Biochemist: The target is a Cro protein from Ruthgordonvirinae, and the site is a largely helical surface with adjoining strands and loops.

Target sequence: MQHGKPAILRVNQDAVRQGMKRKRIPNFDVLAERLSVSRATIYRTVTGSDTPNPAVLAGLHLWLGIPWTRLLVAEDPNVDTASERLAS

Starting antibody Fv: VH: QVQLVQSGGEVKKPGASVKVSCKASGYTFTDYYISWVRQAPGQGLEWMGWITDGGIDSNYEQKFQGRVTMTTDTSTGTAYMELRSLTSDDTAVYYCARIPIFFPFGVPDDDPVVWGQGTTVTVSS VL: DIQLTQSPDSLAVSLGERATINCKSSQSLFRSSEQKNKLAWYQQKPGQPPKLLIYWASTRASGVPDRFSGSGSGTDFTLTISSLQAEDVAVYYCQQYYSRTWTFGGGTKVDIK

Predicted complex (target, then binder):
Amino acid sequence: MQHGKPAILRVNQDAVRQGMKRKRIPNFDVLAERLSVSRATIYRTVTGSDTPNPAVLAGLHLWLGIPWTRLLVAEDPNVDTASERLAS
Amino acid sequence: QVQLVQSGGEVKKPGASVKVSCKASGYTFTDYYISWVRQAPGQGLEWMGWITDGGIDSNYEQKFQGRVTMTTDTSTGTAYMELRSLTSDDTAVYYCARIPIFFPFGVPDDDPVVWGQGTTVTVSS
Amino acid sequence: DIQLTQSPDSLAVSLGERATINCKSSQSLFRSSEQKNKLAWYQQKPGQPPKLLIYWASTRASGVPDRFSGSGSGTDFTLTISSLQAEDVAVYYCQQYYSRTWTFGGGTKVDIK
């Protein structure tokens, strides 16, 4: 029986993609140099990990100019609002 | 135009291993997933796993855990899928696909999902 | 693991008529952080690799004719071919990319009646 799971912090991937375009950062190699973190750390924060690395988050906010409210998104793993919606 | 060219078909005996290659022409695997999908004769598509960024991250379907290894060689732009302990149930066409890391938020026209031509692996006693 | 169940297994439709294919997921594919359903539709013709038709449940990929449309949300999804053409004879697959395991549905074969 599944009891309630805690909320999941996720990175808004589209915000990161748009920020990289805006700052003319072509790939994660260049981003890693700008943020002074490893490429693997960026990758896992943006695409793979449910728990983003704080240094990457700070760098994305500061260097790419992404507002916190755009960059960070909470996901509720316990409630599937789409399956409970009335027919539209 | 990016192409994924896979290695040629292979015939194997039960218990052997097979290693299928997938080479990207004119582009690297940086910021892409390489997904491996197989299809047994007359059957549906079966996802096997993906690998990304020169092997930094990967994920395999549970039924293949322990039997499959996916790798990349960034110096040649080639991805590999090795399947061990083959049985006749592993007879299939094996496909690789290159998928942008930000799919679908990328630029689909300029950076589409690209499939290899498929590699037939036949396992017979 | 997320299971995808397609129906019907096969479908025969007259040229110019509507084909409807269903895909049901064992759990919701709606990503609230993105406000998107993480479901794709693929077309596979004999002897060819699959071709992406639809992503986000309802968005057509570049170059896909507008007779192909996707709909649905959460656990129930539909691919519709509004006016079947001869070149649409193929097997159609749904795929989820909500989780890190990118499961396919069992496929639906579409033929001309």
């Amino acid at each position: 029986m599944q009891h309630g799971k805690p909320a999941i912090l996720r990175v808004n991937q589209d915000a990161v993609r748009q920020g990289m375009k805006r700052k003319r950062i072509p790939n994660f190699d260049v981003l890693a140099e700008r943020l002074s973190v490893s490429r693997a750390t960026i990758y896992r924060t943006v695409t793979g990990s449910d728990t983003p690395n704080p240094a990457v988050l700070a760098g994305l906010h500061l260097w790419l100019g992404i507002p916190w409210t755009r960059l960070l998104v909470a996901e509720d793993p316990n409630v599937d609002t789409a399956s409970e919606r009335l027919a539209s | 135009q990016v192409q994924l060219v896979q290695s040629g078909g292979e015939v194997k005996k039960p218990g052997a291993s097979v290693k299928v290659s997938c080479k990207a022409s004119g582009y690297t695997f940086t910021d892409y997933y390489i997904s491996w999908v197989r299809q047994a004769p007359g059957q549906g598509l079966e996802w096997m796993g993906w690998i990304t960024d020169g092997g930094i991250d990967s994920n395999y379907e549970q039924k293949f855990q322990g039997r499959v290894t996916m790798t990349t060689d960034t110096s040649t732009g080639t991805a590999y899928m090795e399947l061990r302990s083959l049985t006749s149930d592993d007879t299939a066409v094996y496909y690789c696909a290159r998928i942008p890391i930000f799919f679908p938020f990328g630029v689909p026209d300029d950076d589409p999902v690209v499939w290899g031509q498929g590699t037939t692996v036949t396992v017979s006693s | 693991d997320i299971q995808l169940t397609q129906s019907p297994d096969s479908l025969a439709v007259s040229l110019g008529e509507r084909a409807t294919i269903n895909c049901k997921s064992s759990q919701s594919l709606f990503r609230s952080s993105e406000q998107k359903n993480k479901l794709a539709w693929y077309q596979q013709k004999p002897g060819q690799p699959p071709k992406l038709l639809i992503y986000w449940a309802s968005t057509r990929a570049s170059g896909v004719p507008d007779r192909f449309s996707g709909s649905g949300s959460g656990t129930d999804f539909t691919l519709t071919i509004s006016s079947l053409q001869a070149e649409d004879v193929a097997v159609y697959y749904c795929q989820q990319y909500y989780s890190r395991t990118w499961t396919f549905g069992g496929g639906t074969k579409v033929d001309i009646k």

How do they meet?

Structural biologist: Every structure and outcome here is computed, with no experiment behind it. H: and L: mark the antibody's heavy and light chains, each numbered sequentially; unprefixed residues are the target's. H:Phe102 in CDR-H3 lies against Gln13, Arg17, Met20, Phe28 and Val46. H:Thr52, H:Asp57 and H:Ile101 gather around Tyr43, and L:Arg31 pairs with Glu75.

Biochemist: What about H:P108G in CDR-H3, L:E34S in CDR-L1 and L:Y98V in CDR-L3? None of the old residues holds a steady contact.

Structural biologist: The mutant ranks far better and becomes the reference. The new residues hold no steady contacts either. Glycine may let CDR-H3 settle differently, but no single substitution can take the credit.

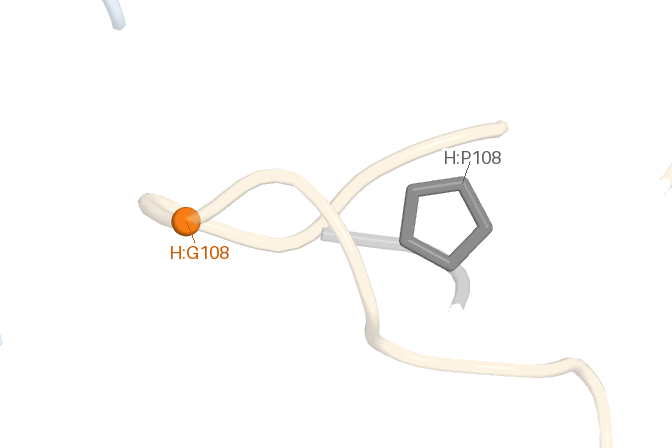
H:P108G, with the old binder laid onto the new pose and no target residue near enough to draw; close-ups show old side chains gray, new ones orange and target residues blue. Only one of the repeated predictions is pictured each time, with dashes for its possible hydrogen bonds; the description keeps to bonds found in a majority of the models.

Biochemist: And H:D57S in CDR-H2 with L:S28H in CDR-L1? The aspartate hydrogen-bonds to Thr47; the serine grazes Asp80 and Ser83.

Structural biologist: The pair is predicted to be very harmful. The antibody cannot be placed reliably, so losing the aspartate's bond is only a suspected cause.

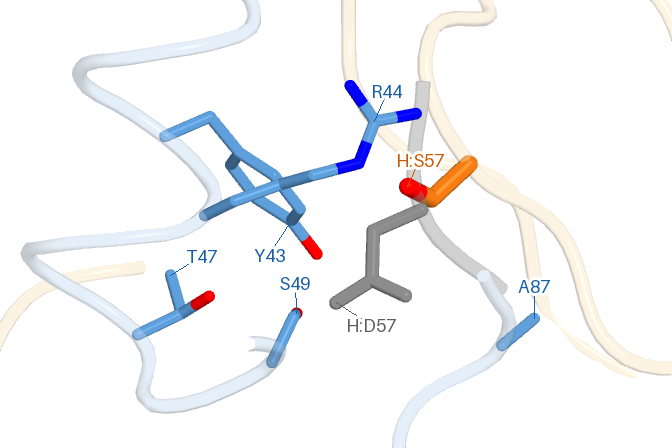
H:D57S with Tyr43, Arg44, Thr47 and Ser49.

Biochemist: Take H:P112I in CDR-H3 and L:A57G in CDR-L2, where neither residue steadily touches the target.

Structural biologist: That ranks far worse. The replacements make no lasting contact either, leaving the drop unexplained.

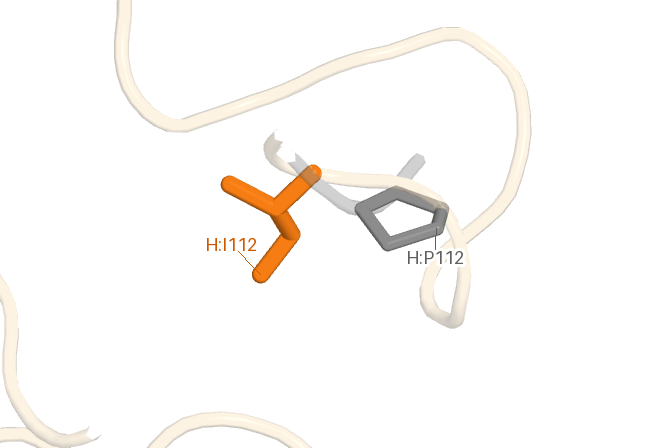
H:P112I, with no target residue near enough to draw.

Biochemist: What of H:D31L, H:D53N and H:F105W, one in each heavy-chain CDR? H:Asp31 touches Asn27 and hydrogen-bonds with Phe28 and Tyr43, H:Asp53 pairs with Arg39, and H:Phe105 rests on Arg17.

Structural biologist: They are expected to hurt badly, and no dependable pose emerges. Removing acids from beside an arginine-rich surface could be responsible, as could the bulkier tryptophan.

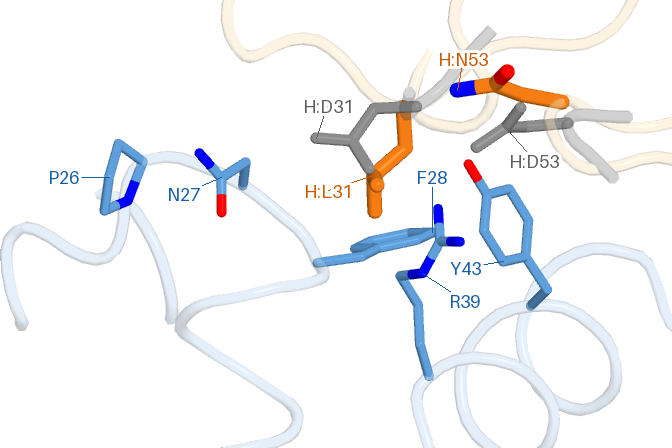
H:D31L and H:D53N laid onto the earlier pose, with Asn27, Phe28, Arg39 and Tyr43.

Biochemist: Suppose H:P112I comes with L:K38Y in CDR-L1. Neither old residue has a stable contact.

Structural biologist: The combination is computed to be unfavorable. The pose moves, though neither new side chain engages the target, so the effect is presumably indirect.

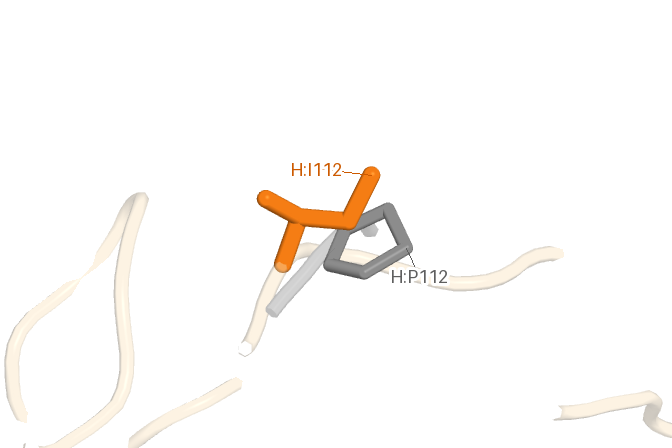
H:P112I, with no target residue in drawing range.

Biochemist: And H:P112I with H:F29S in CDR-H1, where the phenylalanine also lacks steady contacts?

Structural biologist: This is predicted to be helpful, and both substitutions enter the reference. Neither engages the target, but H:Val107 now meets Pro26, suggesting a subtle resettling of the loops.

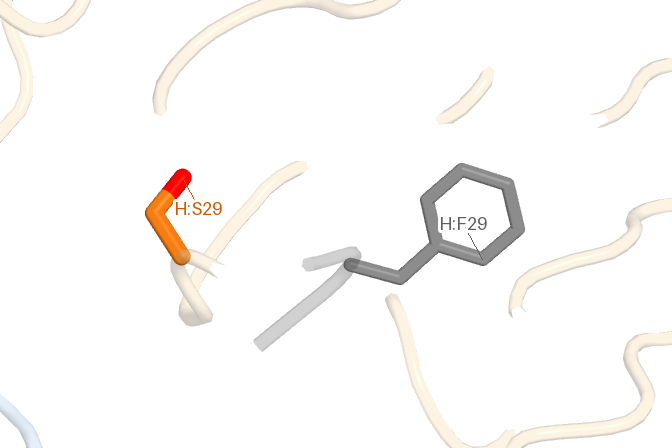
H:F29S, with the old binder laid onto the new pose and no target residue near enough to draw.

Biochemist: How does H:D57G fare alone? The aspartate still bonds to Thr47.

Structural biologist: It is predicted to be strongly deleterious. Glycine only brushes Tyr43, the pose shifts, and H:Val107 loses Arg17, Met20 and Pro26. New contacts, including an H:Asp111 salt bridge to Arg17, do not compensate. The aspartate probably helps position the whole antibody.

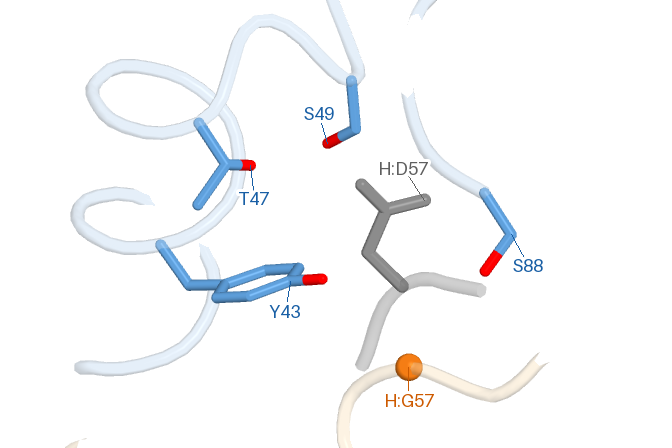
H:D57G with Tyr43, Thr47 and Ser49.

Biochemist: Consider H:D57V with H:I101L and H:D109G in CDR-H3. Besides that Thr47 bond, H:Ile101 contacts Phe28 and Tyr43, and H:Asp109 forms salt bridges with Arg17 and Lys21.

Structural biologist: The mutant ranks worse. Valine lies against Tyr43, Arg44 and Ser49, and leucine keeps isoleucine's partners, but glycine merely skims Arg17. L:Arg31 also loses Glu75. The nonpolar contacts seem not to repay the lost polar ones.

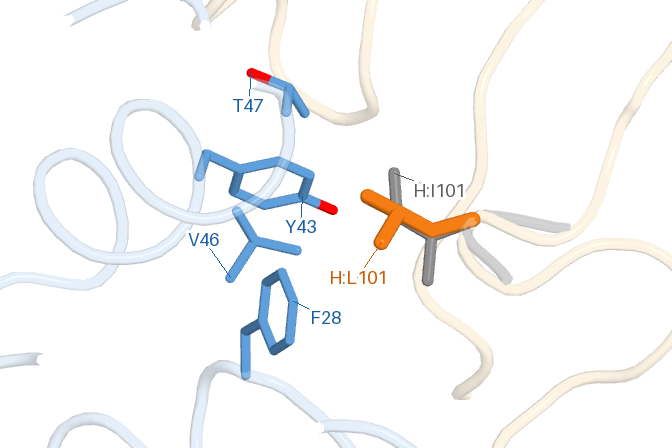
H:I101L with Phe28, Tyr43, Val46 and Thr47.

Biochemist: What about L:K38Y alone? In this reference the lysine pairs with Asp14.

Structural biologist: It is predicted to be beneficial and is carried forward. Tyrosine makes no steady contact, but L:Ser33 gains a hydrogen bond to Glu75, and L:Arg31 reaches Leu86 while nearing the like-charged Arg10. CDR-L1 may sit better overall. This mutant differs from the unfavorable H:P112I and L:K38Y mutant only by H:F29S, so that serine appears to matter here.

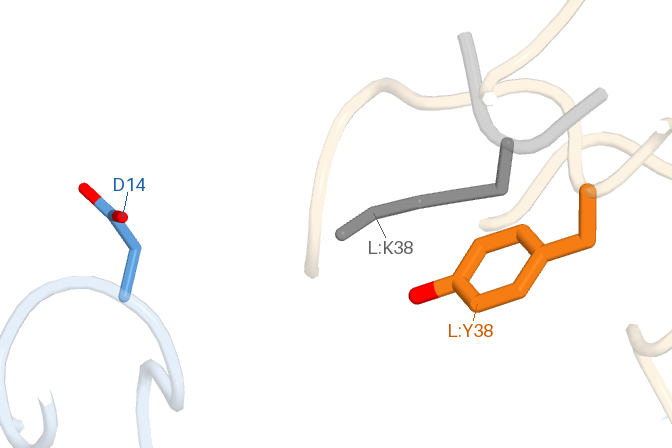
L:K38Y with Asp14.

Biochemist: And L:R100L in CDR-L3? The arginine lightly touches Ser49, Arg85 and Leu86.

Structural biologist: That is expected to hurt. Leucine settles against Arg85, but L:Val98 loses Ala82. Perhaps arginine supports the loop in a way its faint contacts conceal.

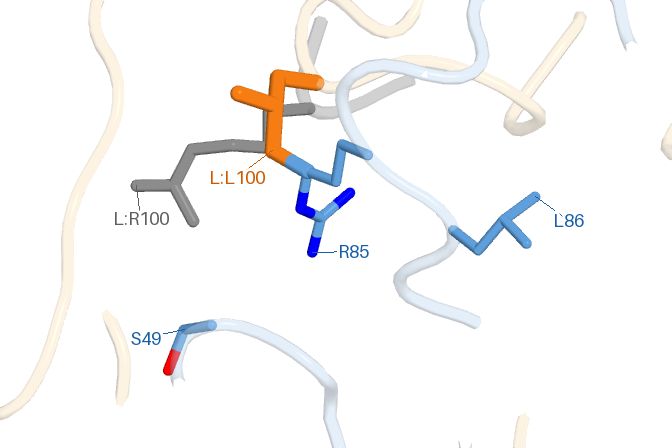
L:R100L with Ser49, Arg85 and Leu86.

Biochemist: What if L:R100K joins H:G106A and L:S28E? Beyond the arginine's light contacts, H:Gly106 in CDR-H3 bonds to Arg17 through its backbone, and L:Ser28 grazes Thr81.

Structural biologist: The set is computed to be highly unfavorable. Alanine only brushes Arg17, glutamate skims Ser83, and lysine holds no steady contact. The lost backbone bond may contribute, but the causes cannot be separated.

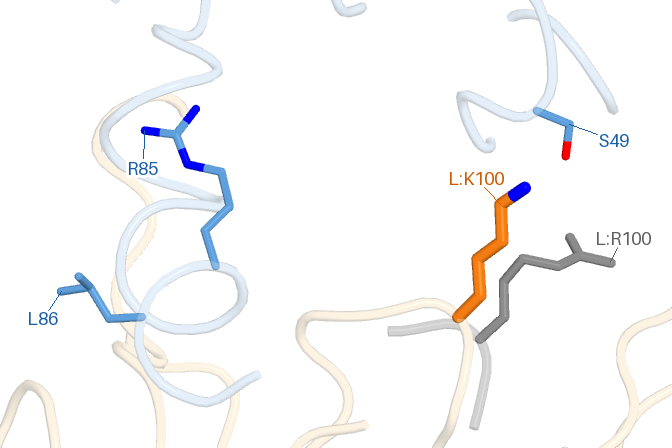
L:R100K with Ser49, Arg85 and Leu86.

Biochemist: Take H:F102Y, H:G108L and L:S33D. The phenylalanine nestles among Gln13, Val16, Arg17, Met20, Phe28 and Val46. The glycine grazes Arg17, and the serine touches Arg10 and Val73 and bonds to Glu75.

Structural biologist: They rank far worse. The pose shifts: tyrosine retains only Gln13 and Arg17, leucine has no stable partner, and aspartate just skims Val73. Plausibly the hydroxyl suits that greasy patch poorly and Glu75 repels the aspartate, though neither change is isolated.

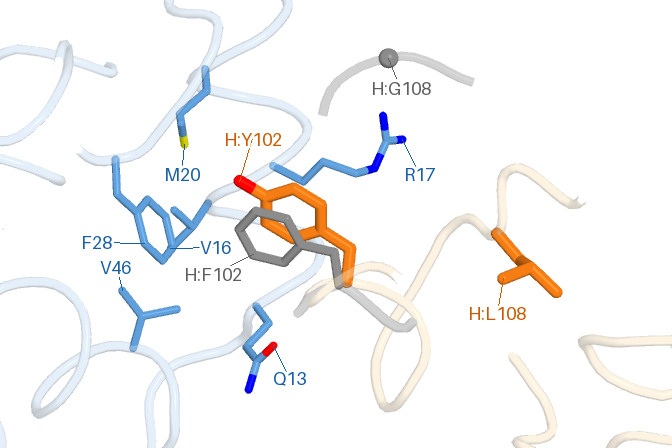
H:F102Y and H:G108L with Gln13, Val16, Arg17, Met20, Phe28 and Val46.

Biochemist: And L:S32Y in CDR-L1? Both the serine's backbone and its side chain bond to Asp80.

Structural biologist: It is predicted to be neutral, so the reference stands. Tyrosine keeps the backbone bond and leans on Val79, perhaps offsetting the lost side-chain bond and that between L:Ser33 and Glu75.

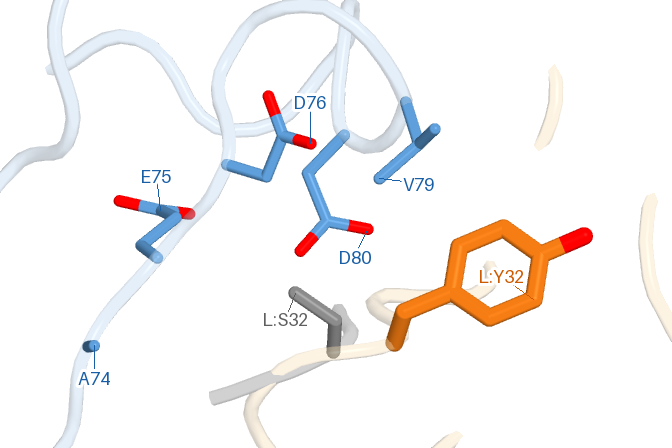
L:S32Y with Glu75, Asp76, Val79 and Asp80.

Biochemist: What about H:Y27W in CDR-H1, where the tyrosine just brushes Asn27?

Structural biologist: That is predicted to be harmless but no gain, and it is not kept. Tryptophan makes no steady contact, so the position looks peripheral.

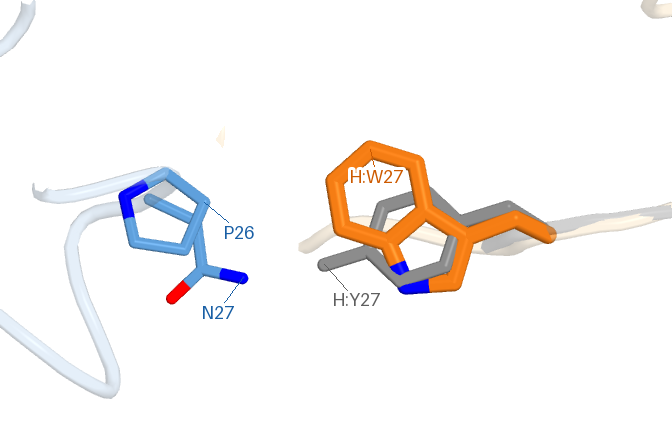
H:Y27W with Pro26 and Asn27.

Biochemist: And H:T30N in the same loop? The threonine rests against Arg39.

Structural biologist: It ranks about the same and is left out. Asparagine bonds to Asp29 and, through its backbone, to Arg39. Such bonds may gain little if they simply replace bonds to water.

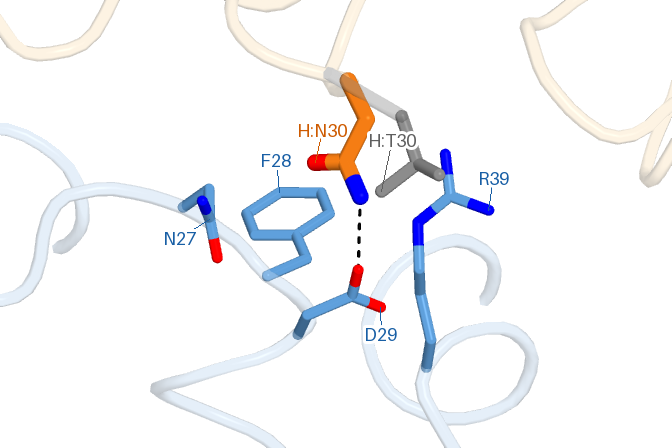
H:T30N with Asn27, Phe28, Asp29 and Arg39.

Biochemist: Consider H:G108Q, H:D109S and L:R31G. The glycine grazes Arg17, the aspartate pairs with Arg17 and Lys21, and the arginine pairs with Glu75 and touches Ala82 and Leu86, near Arg10.

Structural biologist: The mutant is predicted to be severely deleterious, with no trustworthy placement on the target. Removing salt-bridging residues from both chains at once is a likely reason.

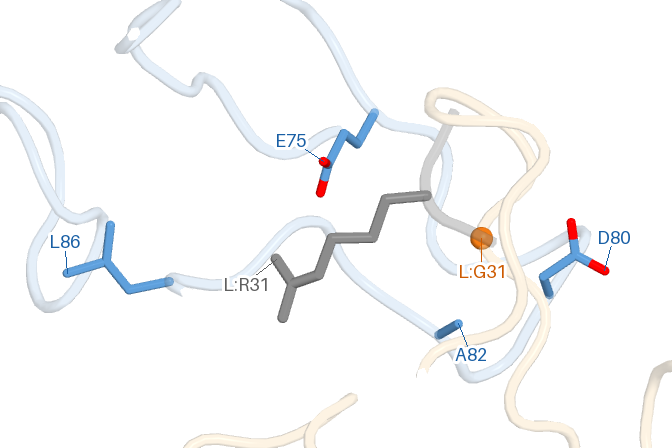
L:R31G with Glu75, Asp80, Ala82 and Leu86.

Biochemist: And L:R100Y, replacing that arginine's light touch on Ser49, Arg85 and Leu86?

Structural biologist: It ranks far worse. Tyrosine lies against Glu84 and Arg85, and H:Asp53 pairs with Arg39, but H:Asp57 loses its current hydrogen bond and packing with Tyr43. As with leucine, closer contact here seems to come at a cost elsewhere.

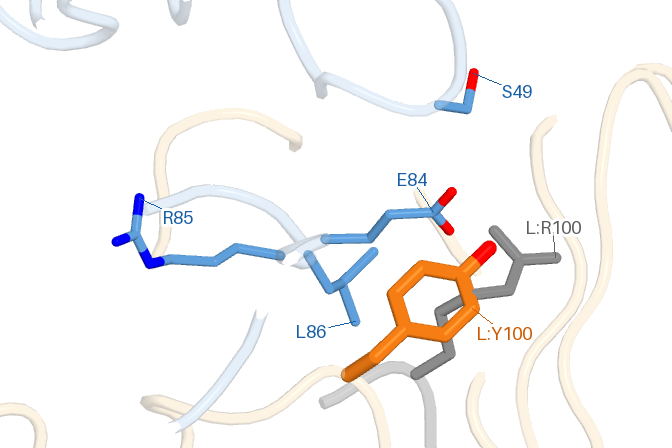
L:R100Y with Ser49, Glu84, Arg85 and Leu86.

Biochemist: Which design is best overall?

Structural biologist: The reference carrying H:F29S, H:P108G, H:P112I, L:E34S, L:K38Y and L:Y98V. It ranks far better than the start, with a confidently predicted interface.

Final sequence: VH: QVQLVQSGGEVKKPGASVKVSCKASGYTSTDYYISWVRQAPGQGLEWMGWITDGGIDSNYEQKFQGRVTMTTDTSTGTAYMELRSLTSDDTAVYYCARIPIFFPFGVGDDDIVVWGQGTTVTVSS VL: DIQLTQSPDSLAVSLGERATINCKSSQSLFRSSSQKNYLAWYQQKPGQPPKLLIYWASTRASGVPDRFSGSGSGTDFTLTISSLQAEDVAVYYCQQYVSRTWTFGGGTKVDIK

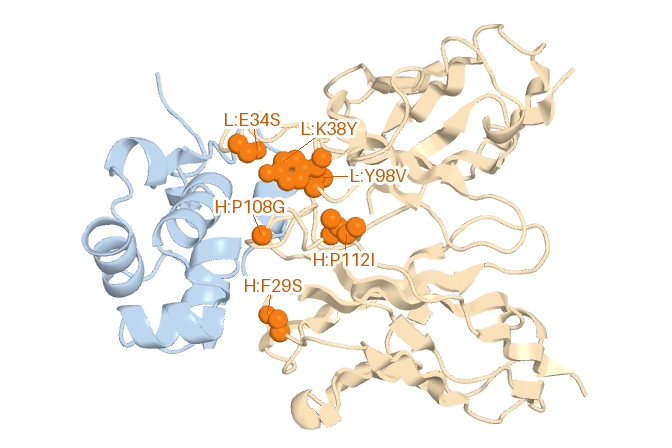
The final complex, with the target pale blue, the binder pale orange and side chains differing from the start as orange spheres.

Biochemist: So what does this target want from a binder?

Structural biologist: The predictions favor a nonpolar ring, H:Phe102, against Val16, Met20, Phe28 and Val46, flanked by aliphatic H:Ile101 and H:Val107. Arg17 takes backbone bonds from H:Gly106 and H:Val107 and, with Lys21, an acid at H:Asp109. H:Asp31 bonds to the Phe28 backbone, while Tyr43 takes surrounding packing and a bond from H:Asp57. On the light chain, Glu75 is met by basic L:Arg31 and small, polar L:Ser33, and Asp80 by L:Ser32.

They disfavor replacing H:Asp57 or L:Arg100, where single substitutions give direct evidence. Combined substitutions also argue, less cleanly, against removing salt bridges, enlarging the CDR-H3 glycines, adding a hydroxyl to H:Phe102 or putting an acid beside Glu75. The predicted gains come from positions with little direct contact, so loop shape may matter more here than extra contacts.